# Sequence changes in a minibinder against a scleractinian FERM domain-containing protein

Target, a FERM domain-containing protein from Scleractinia: MSLSFLRSSSSIIQCQVVLLDNSQFITSFEQKTVKGNELLDRVCDKIQVPLYYKQYFGLQYIDREDGELVWLNLEKELPPQRKSKPLLFQFAVKVFPRDPLKVEENLQWLILLQVKALINRGKFSLPVSKHAMIDGFYVQATLGDFSGKRHKPGYLEELLGLFYFPPTGINTDENISEESYEVMVKDLHKSHRGMTRKEAVSAALDVCKELDNYGACLHYGINDHNGEEVVFCVTVDGMRICHLKSKFPEVGEVCHSFQWRDIISMFCDNAKFYMYVEETKEEQKSTCHVFRFSKGLFAYKAAQRLMIDAENHQKFFFEDNPESATLIRSRSLEMQSLNRIRNGSLLSAKLNLSFRKQK

Starting minibinder: IIEIDLKDVKSAKEVLRKNKKELRKMLREKRKDIYKIVIAPNKHDGKNIFSLVVKLKDGKYVYILSGEDEEEVEFVKFLIVLALS

Folding the sequences together gives this model.
């Protein structure tokens, strides 16, 4: 190691990655030009995720400007390190497979851990009984058969981890106490005697895949037309737009449900998110949906994050449906061409269309 | 205005562990009102103290905890943001 390297010790980048089992992976890079892909590669190697599954995962960190948890851009350098403090990341599932039972066993485990984390954050709407079913299978998968000698009262607390909040959706004042919930999970654990780890994980995912919000990556916005607060539920099948509720669960009734094949184009302009949707193929009509974001100066970031996530999920859909990708690209080009012709024809009536185009 | 209890601050991780049920309840009740979570540095009797506070959309602050080790408080902040996200 050279003396020049010792003089630039502040150029060492420390990364601390929280894994889905609440364990930590700590690694360091000896140079400043490290891309997000290099960090994700090390994490995937550590937890034995094959490279052809890497696209399902990502790393999240806190954007210091708006305080939001965001996806690390894998093609860009890591965020700047301050005062030699480690960069903090969460390893997470970025794209959920449509059927989690059809992926290999290691991915099934990681998907289950991610679903549990989202439930604990209050993202998924489910009855307490289904929450307990998932946890009961999880405990069986992790610990094996219940044993009164090994599993003394309180054994579930360490399994859930110190830094994750207990299961969400439980109100100790109104519905069920944490103590009563733990008894439910313990009883289910006992009832799973003889179930293998593979069987328990599969059974848990059978419950998870039937949840209304399974596979949904959530974004928050405001319908620009009517001012209603909405939640975007981005999946490999498409996008649902739901009402935002002030109570748990915060995802309300579905306003719109679009498959990716019906979304002709998506883009951001002036800190708003625009989505052109085909109404009917026979009429060749489209509707433009416009959304704004409540982040003030950072609204453009919220719009961009939604668009990037939506495009990434749409890519998975098009890999399974390549004819749909070709069709949508052709229709998007026709729409752009028609808009140019209409703007040209409207040079004599130009105000209405030239404003839309330049923004 | 931030109110800091400097008498009992030793470890942010231990404070979080002991109070996670109450913290979870508070965060869920105020979830939609949260603007961001910040760390406010301060000094008390010659010691550097780092206070983790929630800034609400109406401009008010809610105290969560304090710790002497900034890295520990930063890690607790990271875990809380995860739980809210």

All structures and effects on binding described here were computed, not measured.

## Mutant 1: R28K, V81I, L82M, A83K

In the starting binder, R28 of helix 1 grazed target residues T168 to I170. In helix 2, V81 rested on target I62, A83 lay near target R121 and F165, and L82 packed against target L69 and Q90 while its backbone hydrogen-bonded to target R121.

The mutant was far inferior by the score and was discarded. No reliable binding arrangement was obtained. Crowding or a newly placed charge along helix 2 may have contributed, but the changes could not be separated.

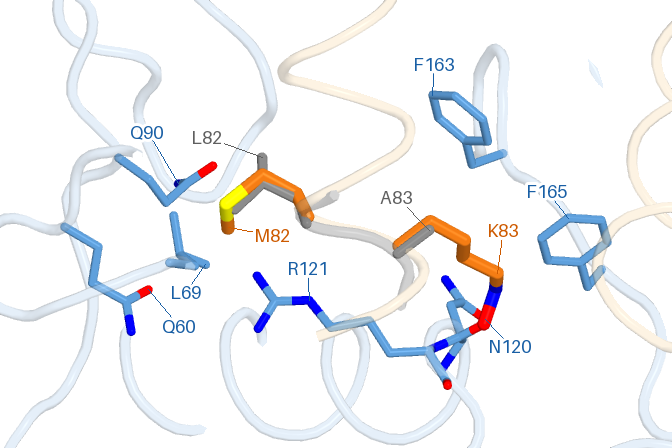
L82M and A83K with target L69, Q90, R121 and F165, showing old side chains in gray, new ones in orange and target residues in blue. Only one of the repeated predictions is pictured each time, with dashes for its possible hydrogen bonds; only those that persist from model to model count as bonds in the text.

## Mutant 2: L79F

Binder L79, in helix 2, packed against target F163. Its replacement with phenylalanine was predicted to be deleterious, and leucine was kept. The ring contacted target V18 and Y164 instead, while neighboring binder F78 lost V18. This suggested that the larger side chain disturbed the existing hydrophobic fit.

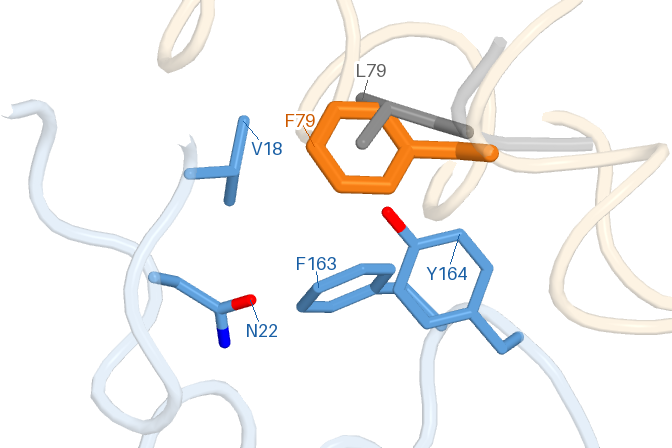
L79F with target V18, F163 and Y164.

## Mutant 3: R28Q, E29D, K43E, S85L

Binder R28 had only marginal contacts, and E29 (helix 1) and K43 (strand 2) had no persistent ones. Loop residue S85 lay against target L69, with a backbone hydrogen bond to target K123.

The combination was predicted to stabilize the complex and became the parent sequence. Q28 hydrogen-bonded to the backbone of target N120 and packed on P167, whereas D29 and E43 contributed little or no contact. L85 retained the backbone bond but not the L69 contact. Binder R24 gained a bond to the backbone of target F163, and binder L82 lost its bond to target R121. The amide of Q28 offered a plausible, though untested, explanation for the gain.

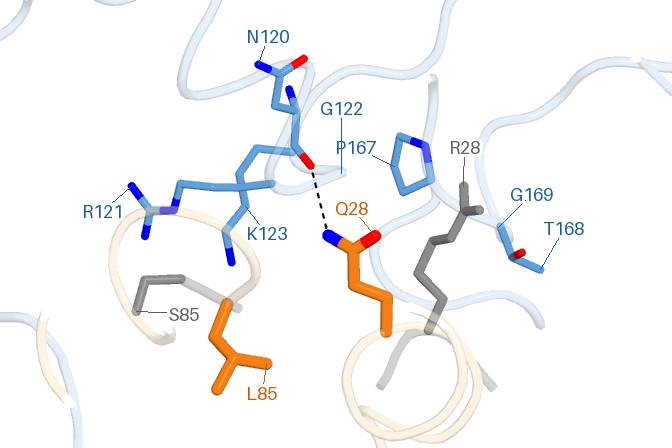
R28Q and S85L with target N120, R121, K123 and P167.

## Mutant 4: K13F

In helix 1, binder K13 only brushed target L162. The phenylalanine mutant was superior by the score and was carried forward. F13 packed against target N22 and Q24, binder L16 settled on target L162, and binder K20 traded contacts with target F163 and E178 for hydrogen bonds to the G161 and Y164 backbones. A nonpolar side chain probably covered this surface better than a flexible, charged one.

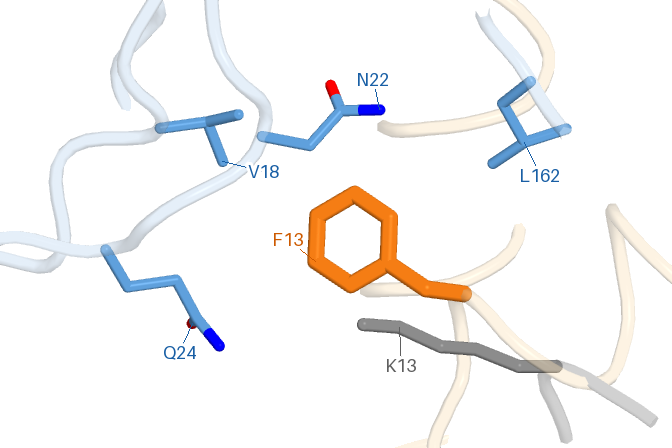
K13F with target N22, Q24 and L162.

## Mutant 5: Q28E, E74R, F75M, L82F

Binder Q28 bonded to the backbone of target N120, and E74 formed a salt bridge with target K85. Binder F75 covered target Q16, V18, Q24 and L88, while L82 contacted target V18, L69 and Q90.

These changes were predicted to be strongly deleterious, yielded no dependable model of the complex and were dropped. Charge reversal opposite a lysine, loss of an amide donor and altered core packing were all possible causes.

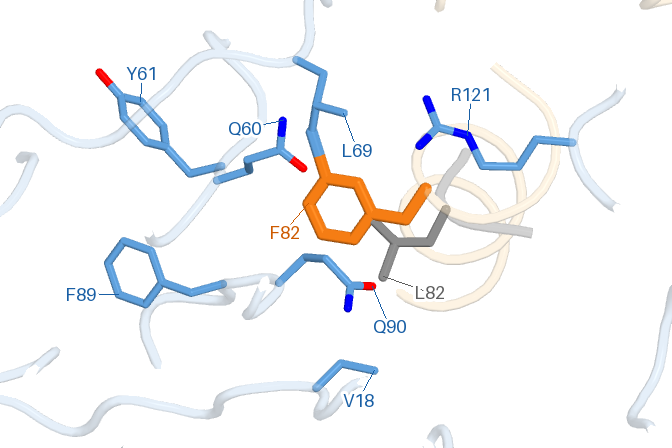
L82F with target V18, L69, Q90 and R121.

## Mutant 6: K77Q, F78L, L82T

All three positions lay in binder helix 2. K77 had no lasting partner, F78 packed on target V18, I62, L88, F89 and Q90, and L82 on target V18, L69 and Q90.

Predicted to be beneficial, this mutant became the parent sequence. Q77 skimmed target I62 and G67. L78 retained target I62, L88 and Q90, and T82 retained L69 and Q90. In strand 2, binder Y35 gained packing and hydrogen bonds at target K295 and L297, although binder F13 and F75 lost target Q24 and Q16, respectively. The smaller side chains may have let the binder seat differently, but no individual change could be credited.

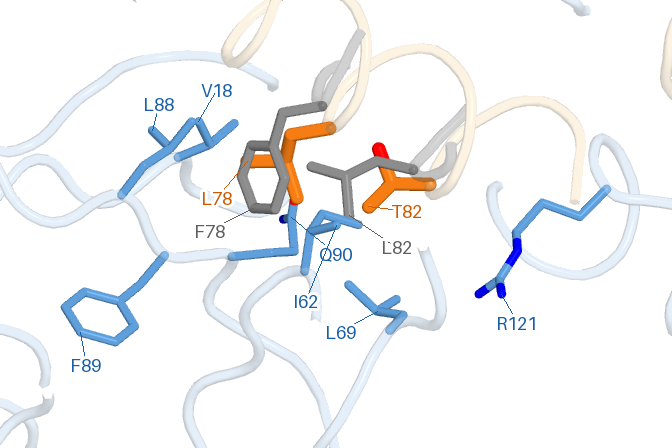
F78L and L82T with target I62, L69, L88 and Q90.

## Mutant 7: R24W, Y35W, I37V, E70K

Binder R24 packed on target F165 and bonded to the P166 backbone. Binder Y35 engaged target K295, L297 and F298, and I37 paired its backbone with target D66 and G67. Binder E70, in helix 2, formed salt bridges with target R64, R82 and K85.

The mutant was predicted to destabilize the complex greatly and was not retained. The binder shifted position, with W24 just reaching target L162 and the other new residues making no consistent contact. Lysine facing a basic patch was a likely liability, though several anchors had been altered together.

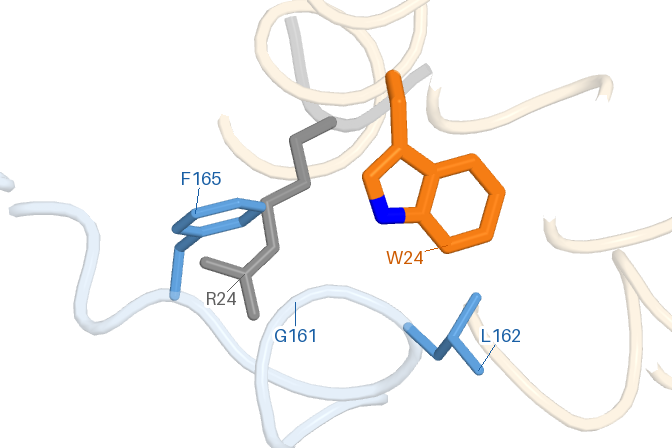
R24W with target G161, L162 and F165.

## Mutant 8: K30P

Binder K30, in helix 1, had no regular contact with the target. With proline there, the design was far inferior by the score, and the parent sequence stood. P30 likewise made no contact, but adjacent R31 lost its bond to the target R121 backbone and binder Y35 stopped packing on target K295. Proline lacks a backbone NH and probably distorted the helix that positioned these residues.

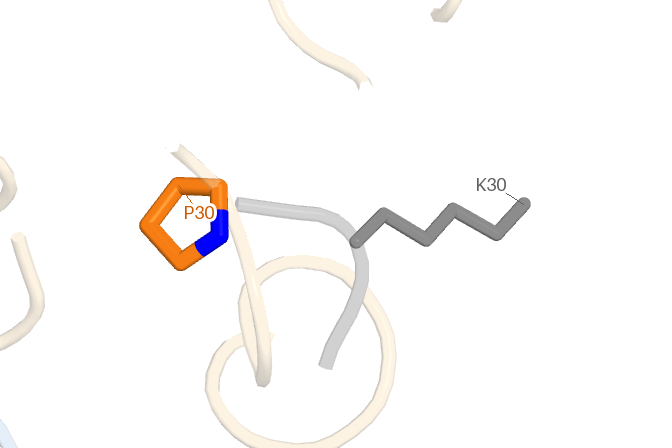
K30P in the binder, with no target residue near enough to be drawn.

## Mutant 9: R31P, E70R, L78Q

Binder R31 bonded to the target R121 backbone and packed on F248, close to the similarly charged K123. Binder E70 paired with target R64, R82 and K85, and L78 sat on target I62, L88 and Q90.

A large destabilization was predicted, so the changes were abandoned. P31 kept only F248, and R70 faced target R64 without salt bridges. Q78 bonded to the target F89 backbone but placed a polar group against I62 and L88. Helix distortion, repulsion and polar burial could each have been responsible.

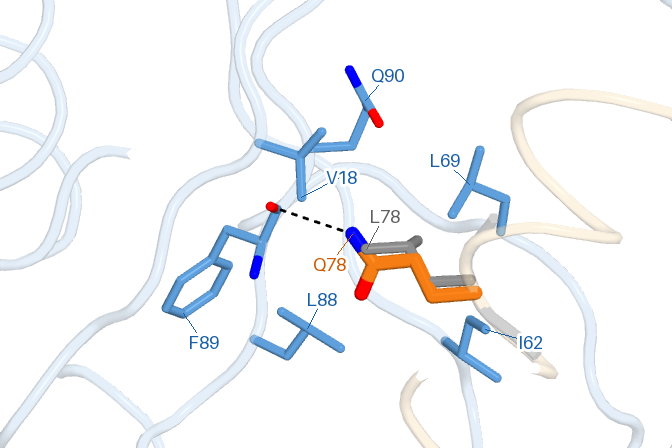
L78Q with target I62, L88 and F89.

## Mutant 10: L85Q

The binder's C-terminal L85 bonded to target K123 through its backbone. Glutamine here was predicted to be highly deleterious and was not adopted. Q85 kept that bond and added others to target E68 and the L69 backbone. However, binder Q28, Y35 and K36 lost interactions with target N120, L297 and F298, respectively. The new local bonds may have come at the expense of the wider fit.

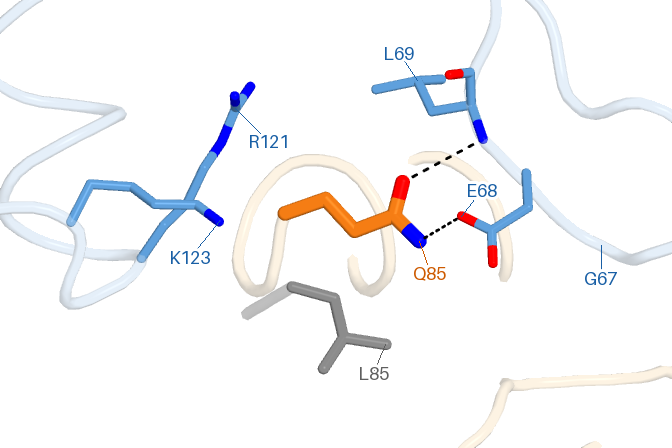
L85Q with target E68, L69 and K123.

## Mutant 11: L84F

At the end of helix 2, binder L84 lightly touched target R121. The change was predicted to be neutral, leaving the parent sequence in place. F84 packed on target F165, and binder K21 and K57 picked up contacts with target E178 and S294. The ring was apparently accommodated, but these additions brought no evident advantage.

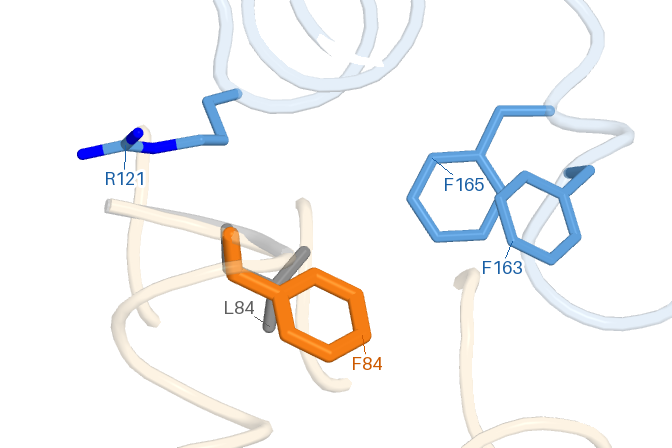
L84F with target R121 and F165.

## Mutant 12: R24M

Binder R24, in helix 1, both packed on target F165 and hydrogen-bonded to the P166 backbone. Methionine was predicted to destabilize the complex substantially, and arginine was retained. M24 preserved the packing but not the bond. Binder F13, L16 and R31 also lost contacts with target N22, L162 and R121, despite new ones at target E250 and L244. Arginine's polar tip therefore seemed to help hold helix 1 in place.

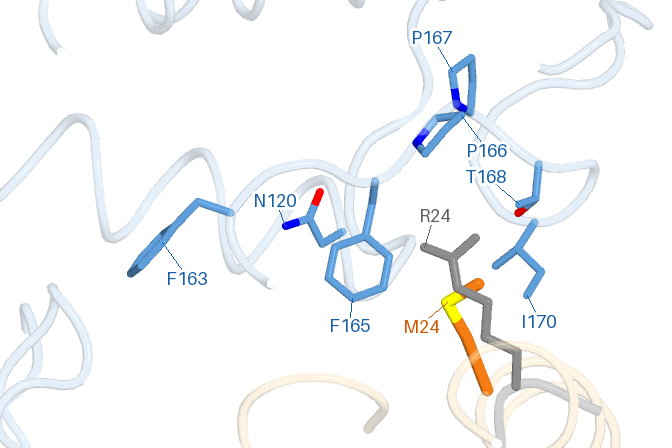
R24M with target F165 and P166.

## Mutant 13: R31Q, Y35M, L78M, A83L

Binder R31 lay beside target R121, K123 and F248, and Y35 against target K295, L297 and F298. Binder L78 contacted target I62, L88 and Q90, while A83 was at the margin of target N120 and R121.

The mutant was comparable by the score and was not carried forward. Q31 kept the R121 and F248 contacts and hydrogen-bonded to K123, removing the close pairing of like charges. M35 kept K295 and F298 but lost the L297 bond. M78 added target F89, and L83 remained peripheral. The main interactions survived, although opposing effects might have cancelled.

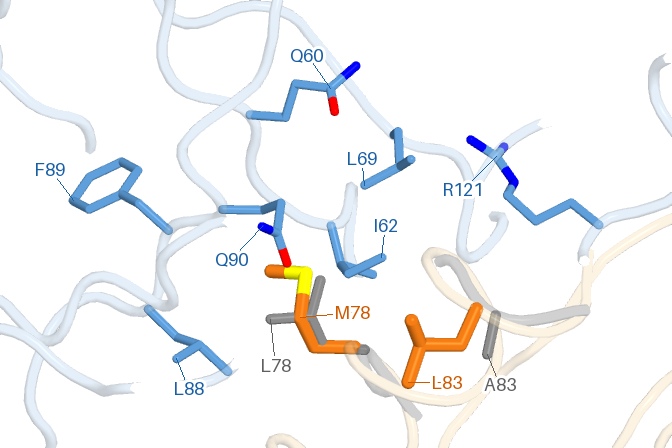
L78M and A83L with target I62, L88, F89 and R121.

## Mutant 14: F13L, L78F, T82I, L84F

Binder F13 rested on target N22, L78 on target I62, L88 and Q90, and T82 on target L69 and Q90. Binder L84 grazed target R121.

Together the changes were predicted to be neutral, and the parent sequence was kept. L13 still met target N22, and F84 reached target F165. F78 and I82 both extended to target V18, while binder F75 lost V18 and Q24. The added bulk appeared to redistribute packing without improving it.

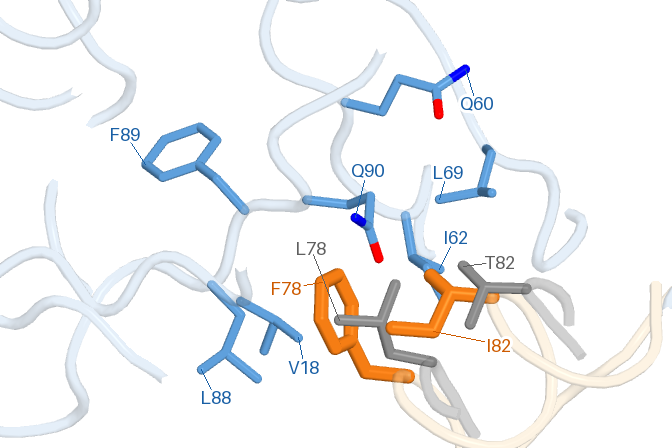
L78F and T82I with target V18, I62, L69 and Q90.

## Mutant 15: R31W, K36N, E74W

Binder R31 engaged target R121 and F248, K36 lay against target D66 and F298, and E74 formed salt bridges with target R64 and R82.

This mutant proved far inferior by the score and was set aside. Its placement on the target was too uncertain to assign contacts. Loss of the salt bridges or crowding by tryptophan could have contributed.

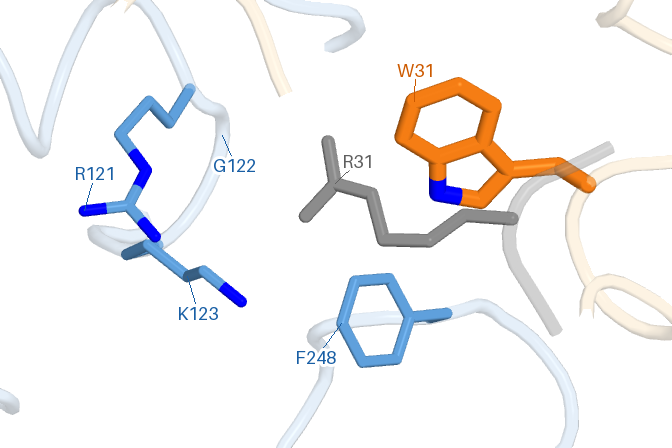
R31W with target R121, K123 and F248.

## Mutant 16: F13I

Binder F13, in helix 1, packed against target N22. Isoleucine was predicted to be neutral and did not replace it. I13 contacted target L162 instead. Together with K13F and the leucine in mutant 14, this suggested that nonpolar character mattered more here than an aromatic ring.

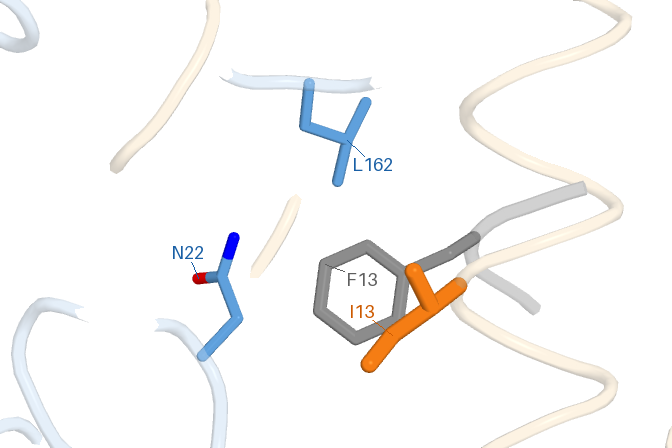
F13I with target N22 and L162.

## Final design and preferences of the target

Mutant 6 was the best design overall, far superior to the start by the score and with a confidently predicted interface. It carried K13F, R28Q, E29D, K43E, K77Q, F78L, L82T and S85L.

Final sequence: IIEIDLKDVKSAFEVLRKNKKELRKMLQDKRKDIYKIVIAPNEHDGKNIFSLVVKLKDGKYVYILSGEDEEEVEFVQLLIVTALL

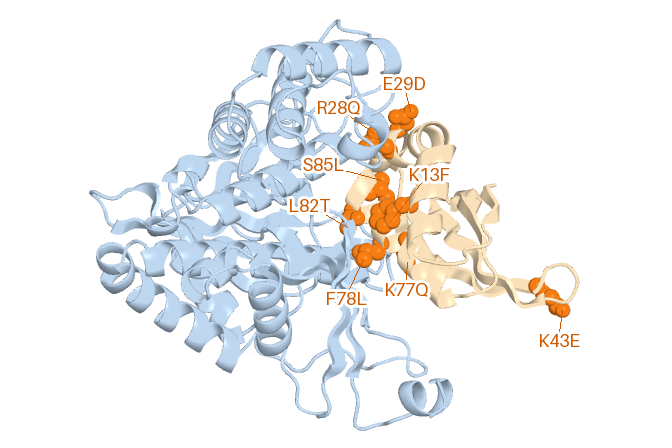
The final complex, with the target in pale blue, the binder in pale orange and side chains differing from the start as orange spheres.

The predictions favored a largely nonpolar face on helix 2, with binder F75, L78, L79, V81 and T82 around the target surface formed by V18, I62, L69, L88 and Q90. Methionine or phenylalanine at binder position 78 and isoleucine at 82 were tolerated in combinations. Acidic binder E70 and E74 complemented target R64, R82 and K85, and every mutant replacing either fared much worse, though always alongside other changes.

On binder helix 1, the models favored a hydrophobic residue at 13, arginine at 24, and side chains able to donate hydrogen bonds to the target N120 and R121 backbone: glutamine at 28, and arginine or glutamine at 31. Binder residues 35 to 37 supplied backbone bonds and packing at target D66, G67 and K295 to F298, with tyrosine or methionine accepted at 35.

The predictions argued against proline in helix 1, methionine at 24, phenylalanine at 79 and glutamine at 85 and, less conclusively, against positive charge at 70 or 74 and a polar residue at 78.